# Substitutions in an antibody Fv against bacterial glutaredoxin

The starting design was an antibody Fv that sat across two oppositely charged patches of a bacterial glutaredoxin. Acidic residues in CDR-H2 and CDR-H3 faced the basic patch, basic VL residues faced the acidic one, and aromatic VH side chains rested on a target loop.

Target sequence: MTDDSQARIAQLVKENEVLLFMKGTPLFPQCGFSSKAISILDHLGVDYGTVDVLQDQGIRQGIKQFSDWPTIPQLYVKGEFVGGSDIMMEMYEAGELHTLFAKGAAA

Starting design: VH: EVQLVESGAEVKKPGSSVKVSCKASGYTFTDGAIHWVRQAPGQGLEWMGGIDLEFDIAYYAQKFQGRVTITADESTSTAYMELSSLRSEDTAVYYCARSEEDNFVRLDVWGQGTTVTVSS VL: QSALTQPASVSGSLGQSVTISCTGTSSDIRRFGSFSWYQQHPGKAPNLMIYETTRASGVSNRFSGSKSGNTASLTISGLQAEDEADYYCSSRNRRGRIVFGGGTKLTVL

A model of the two together, with the target as the first chain:
């Protein structure tokens, strides 16, 4: 028996240029930190995917190990871990997140 | 009433290990994280590591990686920190502290501290 | 040396205001995220005072927190003798680990 949550997470972050692991969905976030992350992304107007970790305990546990980041939410851009809501807010305030998406999310 | 109560003071020899306990009460133990913070005499606060209690996933400061082990026993609502290969500079007060699962920076409840003295 | 730099000491007279700074000073912390402030009296455990701009339960409104750029600030107005303590800021680095500042001793004159 194997837990392949790491492989599933790797595939998800590979398949989605901008991906947010969150509690809940963009329409119905289930945690204030996840809500804040969604608000930042929506304000910047980028296309992004989401994974509701409350629907998959294997992903919820696995994402904390995958990034070595202990909390939800977690943002990934081009397969690279960016941070949680606190880092996202810091980068947003500094204009760094906008710059990252302009370079990384340009389709 | 939310409380964290730590085990009693310890006197240890260099090269030995110490295991400090932190018993939680007044809240659902698995809804957050327990962190370990030490303070050497006359020095500042130093985060050692913490544990996500729902999934039993421990995280460590780089300085302590390989020497510290943080565990928990859900059935007794108790977290543990074990520090091995003790040296005199490990003499400190060891605190446990609680955070919410997703907000590690907000350490809202602290234990009373456990003094560990390492001397030969 | 901490990646969060605080002055070693600050002082103020009764009734005055003081501000304690906390600055991220390394590439690992230069994207300074959420922060907290702790007060510690001698022989006691630290006590959470502020998370971001929100005071912890029971904390006087004389304490306020703010951030500008890579610097967080704790402001204490109307200084009282009981405010004499050590103050620590904390944040997390890019790996989600907690980092404390070196601490600031506040002396009330």
């Amino acid at each position: 028996m194997t837990d392949d949550s790491q492989a599933r997470i790797a595939q998800l972050v590979k398949e989605n240029e901008v991906l947010l692991f969150m509690k809940g969905t963009p329409l119905f976030p289930q945690c204030g930190f996840s809500s804040k992350a969604i608000s930042i992304l929506d304000h910047l107007g980028v296309d992004y995917g989401t994974v509701d970790v409350l629907q998959d305990q294997g992903i919820r546990q696995g994402i904390k190990q995958f990034s070595d980041w202990p909390t939800i939410p977690q943002l990934y851009v081009k397969g690279e871990f960016v941070g949680g809501s606190d880092i996202m807010m810091e980068m947003y305030e500094a204009g760094e997140l906008h710059t990252l998406f302009a370079k990384g999310a340009a389709a | 009433e939310v409380q964290l109560v730590e085990s009693g003071a310890e006197v240890k020899k260099p090269g030995s290990s110490v295991k400090v306990s932190c018993k939680a009460s007044g809240y659902t133990f698995t809804d957050g994280a327990i962190h370990w913070v030490r303070q050497a005499p006359g020095q500042g606060l130093e985060w050692m590591g913490g544990i996500d209690l729902e999934f039993d996933i421990a995280y460590y400061a780089q300085k302590f990686q390989g020497r510290v082990t943080i565990t928990a026993d859900e059935s007794t609502s108790t977290a543990y920190m074990e520090l091995s290969s003790l040296r005199s500079e490990d003499t400190a007060v060891y605190y446990c502290a609680r955070s919410e699962e997703d907000n590690f920076v907000r350490l809202d409840v602290w234990g009373q501290g456990t003094t560990v003295t390492v001397s030969s | 040396q901490s990646a969060l730099t605080q002055p070693a000491s600050v002082s103020g007279s009764l009734g005055q205001s003081v501000t304690i700074s906390c600055t991220g000073t390394s590439s690992d912390i230069r994207r300074f995220g959420s922060f907290s402030w702790y007060q510690q009296h001698p022989g006691k455990a630290p006590n959470l005072m502020i998370y971001e701009t929100t005071r912890a339960s029971g904390v006087s409104n004389r304490f306020s927190g703010s951030k500008s750029g890579n610097t967080a600030s704790l402001t204490i107005s109307g200084l009282q003798a009981e405010d004499e303590a050590d103050y620590y800021c904390s944040s997390r680095n890019r790996r989600g680990r907690i980092v404390f500042g070196g601490g600031t001793k506040l002396t009330v004159l």

All structures and binding outcomes here came from computation, and none was measured. Binder residues are marked VH or VL and numbered sequentially along each chain, and unmarked residues belong to the target. Each mutant was compared with the parent, meaning the best design up to that point.

1. VH N103Y was paired with VL F32N. The asparagine had packed against target F33, and the VL phenylalanine had only grazed E90. Versus the parent, the mutant was predicted to be about as good a binder, and the parent was kept. VH Y103 still lay against target F33 and VL N32 brushed D86, while VH D102 lost its contacts with T71 and the I72 backbone.

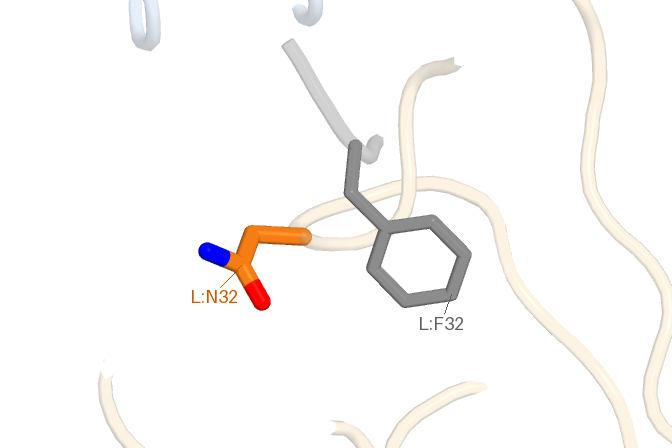
VL F32N, with the old binder laid onto the new pose, the old side chain gray and the new one orange; target residues, blue in other close-ups, are too distant to be drawn. Each close-up shows one of several predicted models, with close polar atoms joined by dashes; the text counts only contacts that most of the models share.

2. VH D102L and VH N103F changed neighbours in CDR-H3. Both had touched target F33, and the aspartate had also formed a salt bridge with K23, packed against T71 and I72, and hydrogen-bonded to the I72 backbone. The substitutions were predicted to leave the Fv far less able to bind. The mutant could not be placed reliably, so its contacts were unknown. Removing the charged partner of K23 was a plausible cause.

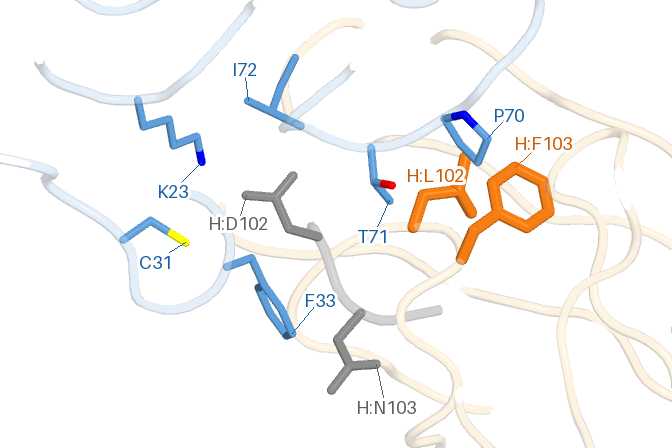
VH D102L and VH N103F laid onto the parent's pose, with target K23, C31, F33 and I72.

3. VL R92N and VL R94S replaced two CDR-L3 arginines. The first had lain against W69, hydrogen-bonded to T71 and formed a salt bridge with D86, while the second had barely reached W69. The computed direction for binding was downward. VL N92 made only a hydrogen bond to D86, and VL S94 stayed marginal. Asparagine probably lacked the reach and charge to engage both the target loop and D86.

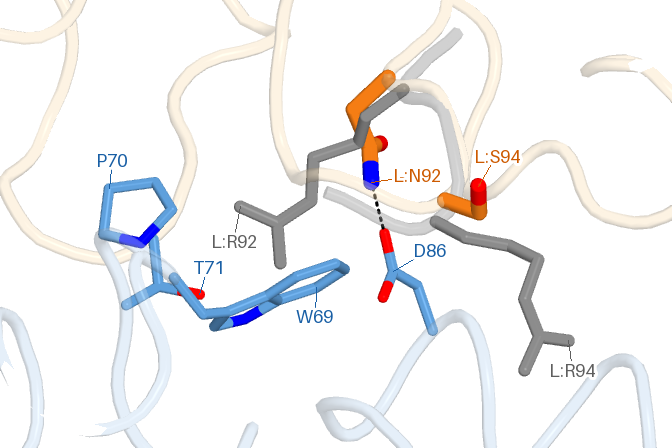
VL R92N and VL R94S, with target W69, P70, T71 and D86.

4. VH E101R was combined with VL G96D. The glutamate had formed salt bridges with K23, R60 and K64, and the glycine had skimmed W69 and P70. Applied to the parent, the pair yielded a much looser predicted binder. No dependable pose emerged. An arginine among those positive charges would be expected to repel them, although the VL substitution may have contributed too.

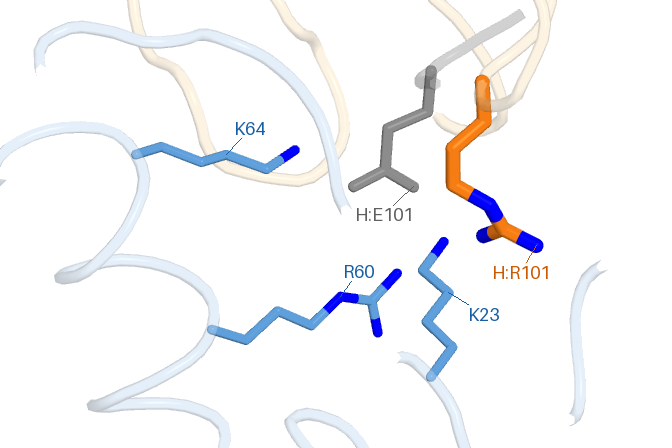
VH E101R laid onto the parent's pose, with target K23, R60 and K64.

5. VH A33F and VH D52E enlarged residues in CDR-H1 and CDR-H2. The alanine had made no steady contact, and the aspartate had paired with K64. Versus the parent, this mutant was modelled as the stronger binder, and it became the new parent. VH F33 packed against P70, while VH E52 kept the salt bridge and also lay along K64. VH Y59 and VH D102 lost hydrogen bonds to the target backbone. Aromatic rings stack well on proline, which may explain the gain, but neither substitution was tested alone.

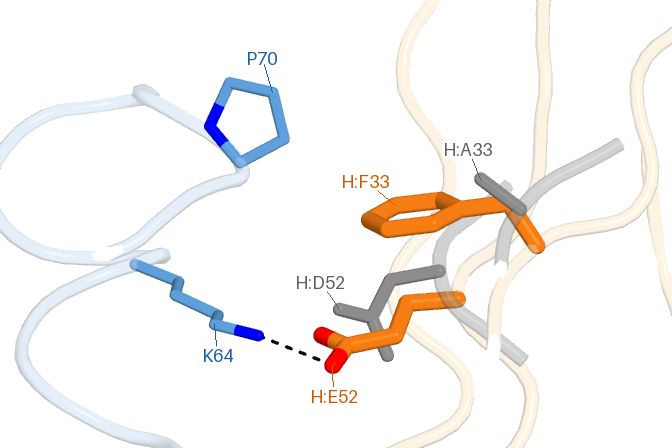
VH A33F and VH D52E, with target K64 and P70.

6. VL R92F and VL G96D both fell in CDR-L3. In this parent the arginine had hydrogen-bonded to T71, and the glycine had lightly touched W69 and P70. The mutant was predicted to be far less able to bind. VL F92 lay against W69 and D86 without the hydrogen bond, VL D96 found no steady partner, and VL R94 lost a salt bridge to E90. A less positive loop probably suited this acidic surface poorly.

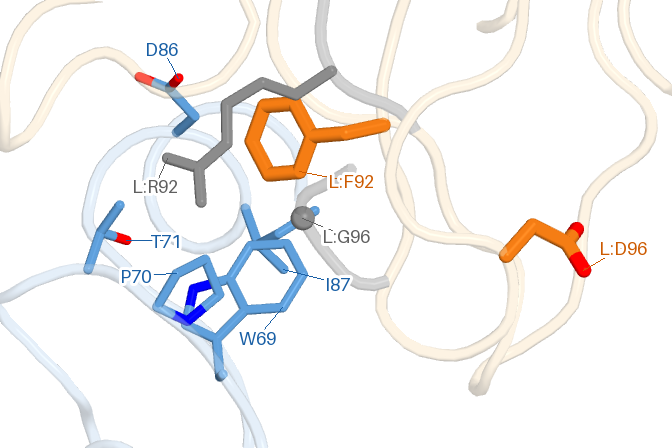
VL R92F and VL G96D, with target W69, P70, T71 and D86.

7. VL R94F was made with VL R97K. VL R94 had paired with E90, and VL R97 had held D68 by a salt bridge and a hydrogen bond to its backbone. Predicted binding moved downward. VL F94 merely grazed W69, whereas VL K97 kept both kinds of link to D68. The cost may have come from losing the E90 pairing, or from lysine being an imperfect stand-in for arginine's broad guanidinium group.

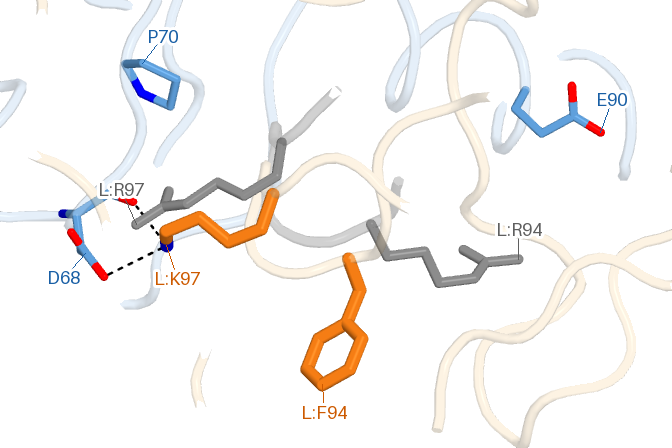
VL R94F and VL R97K, with target D68, P70 and E90.

8. VH E52D and VH F55D placed two aspartates in CDR-H2. The glutamate had packed and paired with K64, and the phenylalanine had rested on R60 and Q61. Together they yielded a binder computed to be about equivalent to the parent, which was retained. VH D52 kept the K64 salt bridge, and VH D55 paired with R60 and K64 and hydrogen-bonded to Q57 and Q61. These polar contacts brought no net gain, perhaps because they came at the cost of the ring's packing.

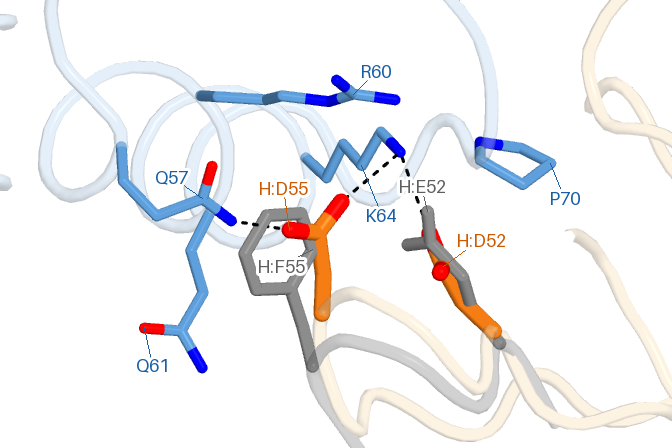
VH E52D and VH F55D, with target Q57, R60, Q61 and K64.

9. VH D102V and VL R31V exchanged charged residues for valine. The aspartate had formed a salt bridge with K23, and the arginine had barely reached E90. Against the parent, the mutant was predicted to be the weaker binder. VH V102 only brushed target F33, and VL V31 remained at the fringe of E90. As in mutant 2, the likely problem was a nonpolar side chain where K23 had met a carboxylate.

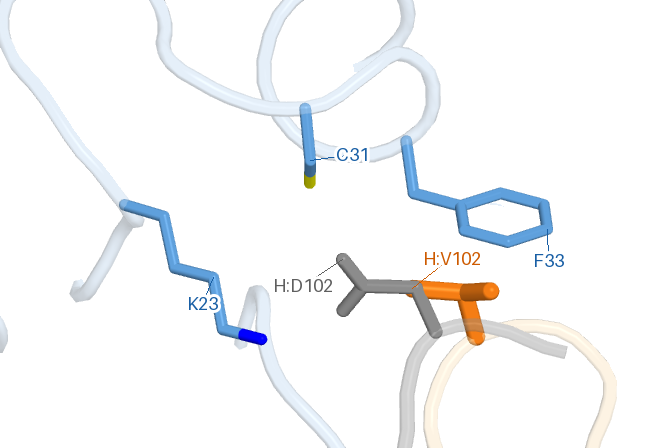
VH D102V, with target K23, C31 and F33.

10. VL I29P was paired with VL R95N. The CDR-L1 isoleucine had no steady target contact, and the CDR-L3 arginine had skimmed D68 and W69. The pair was predicted to leave the Fv better able to bind and was carried forward. Neither new residue gained a contact. Elsewhere, VL R31 paired with E96, VH D102 reached C31 and VH N103 met target F33, while VL R94 let go of E90. Proline may have reshaped CDR-L1, but contacts at the substituted positions did not explain the result.

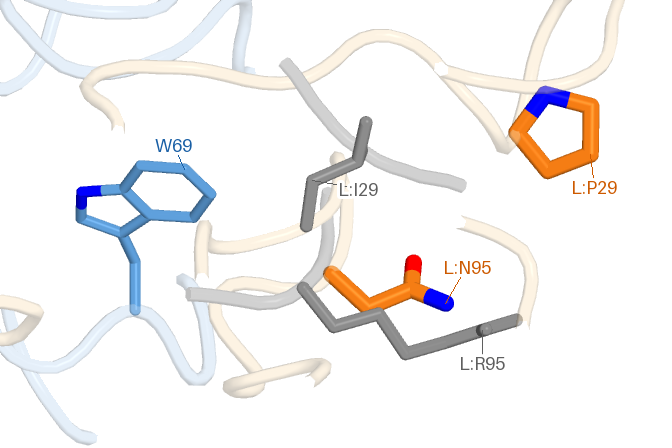
VL I29P and VL R95N, with target W69.

11. VH E52D was combined with VH L53A. The glutamate had paired with K64, and the adjacent leucine had made no lasting contact. The computed direction for binding was upward, and this mutant became the parent. VH D52 kept the salt bridge, VH A53 stayed off the target, and VH F55 gained packing against K64. The smaller side chains may have let CDR-H2 settle more closely, though their separate effects were unresolved.

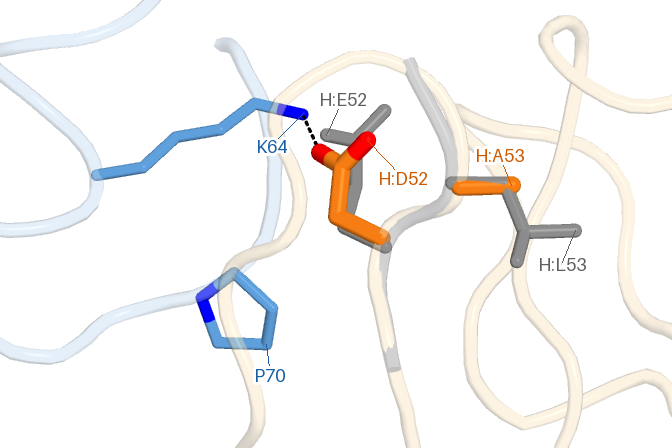
VH E52D and VH L53A, with target K64 and P70.

12. VH N103M and VH F104V altered CDR-H3. The asparagine had lain against target F33, and the phenylalanine had covered P70 and T71. Applied to the parent, they yielded a looser binder in the prediction. VH M103 still met target F33, but VH V104 reached only T71, and VH D102 lost C31. Valine was probably too small to replace the ring over P70.

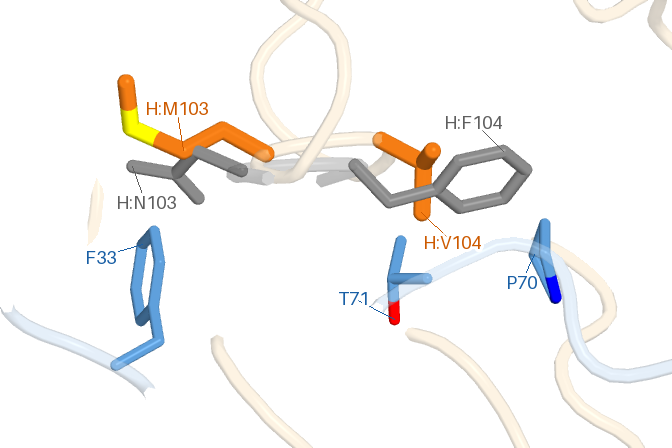
VH N103M and VH F104V, with target F33, P70 and T71.

13. VH E101Y and VH D102E changed adjacent CDR-H3 acids. The glutamate had bridged to K23, R60 and K64, and the aspartate had paired with K23 and packed against target C31 and F33. Versus the parent, the mutant was modelled as much the weaker binder. VH E102 preserved most of the aspartate's contacts, but VH Y101 only grazed the basic residues and T71. The missing charge at VH position 101 was therefore the likelier cause.

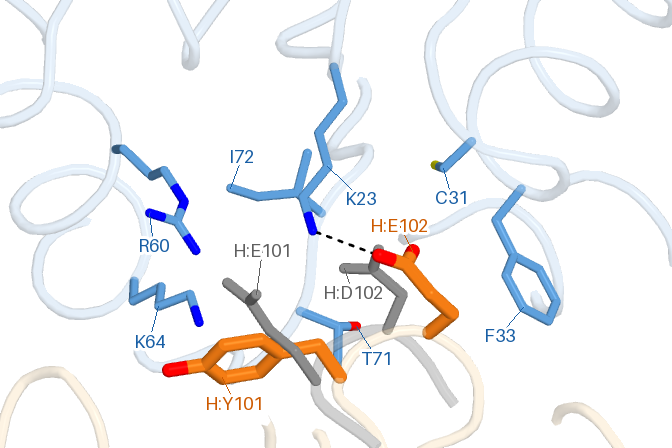
VH E101Y and VH D102E, with target K23, C31, F33, R60 and K64.

14. VH F33Y was made with VH E101Y. The phenylalanine had rested on P70 and T71, and the glutamate had paired with K23, R60 and K64. The substitutions were predicted to leave the Fv less able to bind. VH Y33 kept its packing and added hydrogen bonds to K64 and the P70 backbone, while VH Y101 again made only glancing contact. The drop was smaller than in mutant 13, possibly because of those hydrogen bonds or because VH D102 was retained.

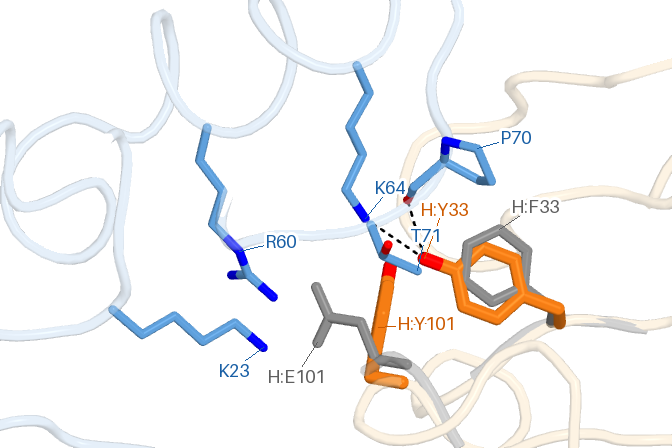
VH F33Y and VH E101Y, with target K23, R60, K64, P70 and T71.

15. VH Y59N was paired with VH N103I. The CDR-H2 tyrosine had spanned D68, W69 and P70 and hydrogen-bonded to the K64 backbone, and the asparagine had touched target F33. Predicted binding moved sharply downward. VH N59 made only a hydrogen bond to D68, whereas VH I103 still packed against target F33. Losing the tyrosine's broad cover of the target loop probably mattered most.

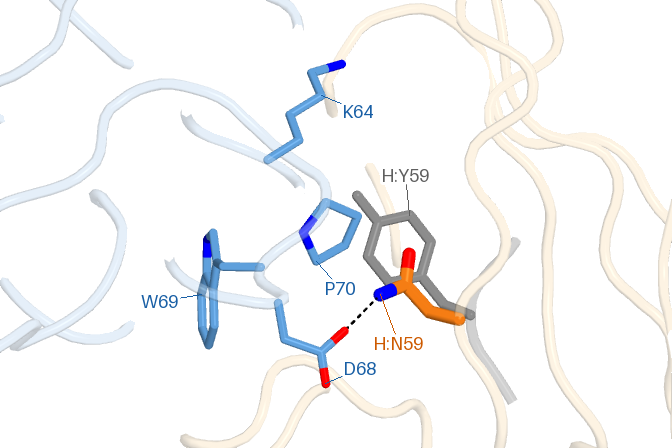
VH Y59N, with target K64, D68, W69 and P70.

16. VL G33A was combined with VL R97K. The CDR-L1 glycine had skimmed D86, I87 and E90, and the arginine had held the side chain and backbone of D68. The pair yielded a looser predicted binder. VL A33 packed against D86, VL K97 kept the D68 links, and VL R30 and VL S34 gained contacts with M91 and D86, respectively. The contacts did not explain the decline.

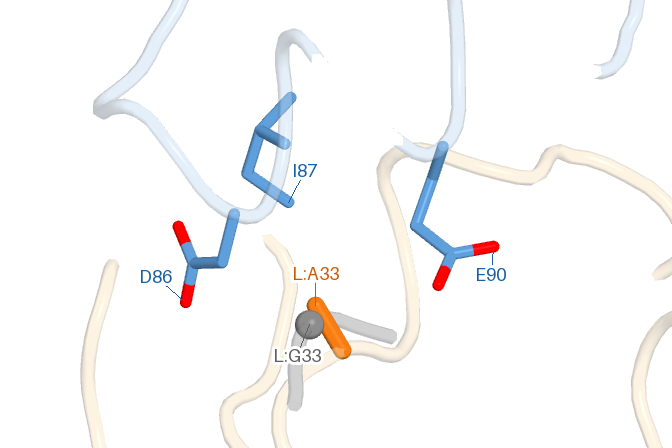
VL G33A, with target D86, I87 and E90.

17. VH F55D was made with VL R97K. The phenylalanine had lain across R60, Q61 and K64, and the arginine had gripped D68. Compared with the parent, the mutant was predicted to be a far weaker binder. VH D55 touched Q61 and paired with K64, VL K97 kept only the salt bridge, and VH Y59 lost its hold on K64, D68 and W69. Since VH F55D had been tolerated in mutant 8, the loss may have reflected the lysine, the changed parent or the combination.

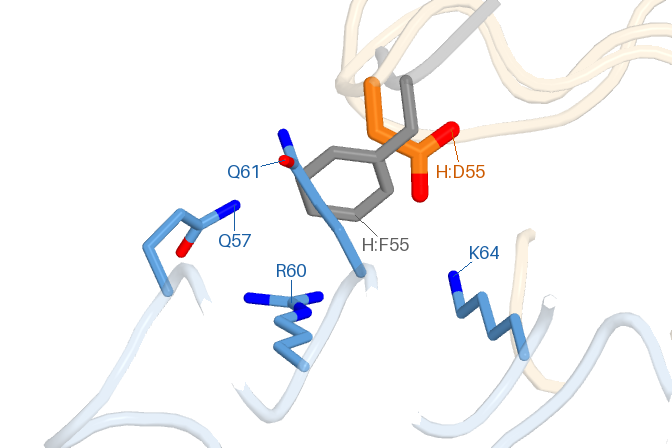
VH F55D, with target Q57, R60, Q61 and K64.

The best design was mutant 11, which was predicted to bind far better than the starting Fv. It carried VH A33F, VH L53A, VL I29P and VL R95N, with VH position 52 back at its original aspartate.

Final design: VH: EVQLVESGAEVKKPGSSVKVSCKASGYTFTDGFIHWVRQAPGQGLEWMGGIDAEFDIAYYAQKFQGRVTITADESTSTAYMELSSLRSEDTAVYYCARSEEDNFVRLDVWGQGTTVTVSS VL: QSALTQPASVSGSLGQSVTISCTGTSSDPRRFGSFSWYQQHPGKAPNLMIYETTRASGVSNRFSGSKSGNTASLTISGLQAEDEADYYCSSRNRNGRIVFGGGTKLTVL

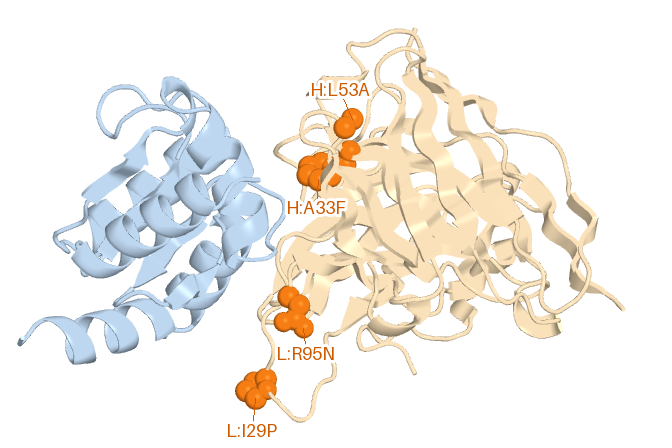
The final complex, with the target pale blue, the binder pale orange and the side chains that differ from the start as orange spheres.

Against the target's basic patch of K23, R60 and K64, the predictions favored carboxylates: VH E101, VH D102 and an acid at VH position 52. Over the loop from D68 to T71 they favored aromatic rings, namely VH F33, VH Y59 and VH F104, all of which met P70. On the acidic side they favored arginine, with VL R92 facing D86 and VL R97 facing D68. Gains also came with changes just outside the contact surface, including proline at VL position 29 and alanine at VH position 53.

The predictions disfavored mutants that removed or reversed the charge at VH position 101 or 102, shrank the rings at VH position 59 or 104, or replaced VL R92. Every mutant with VL R97K also lost predicted binding despite keeping the charge. Because substitutions always came in pairs, these preferences for individual positions remained inferences.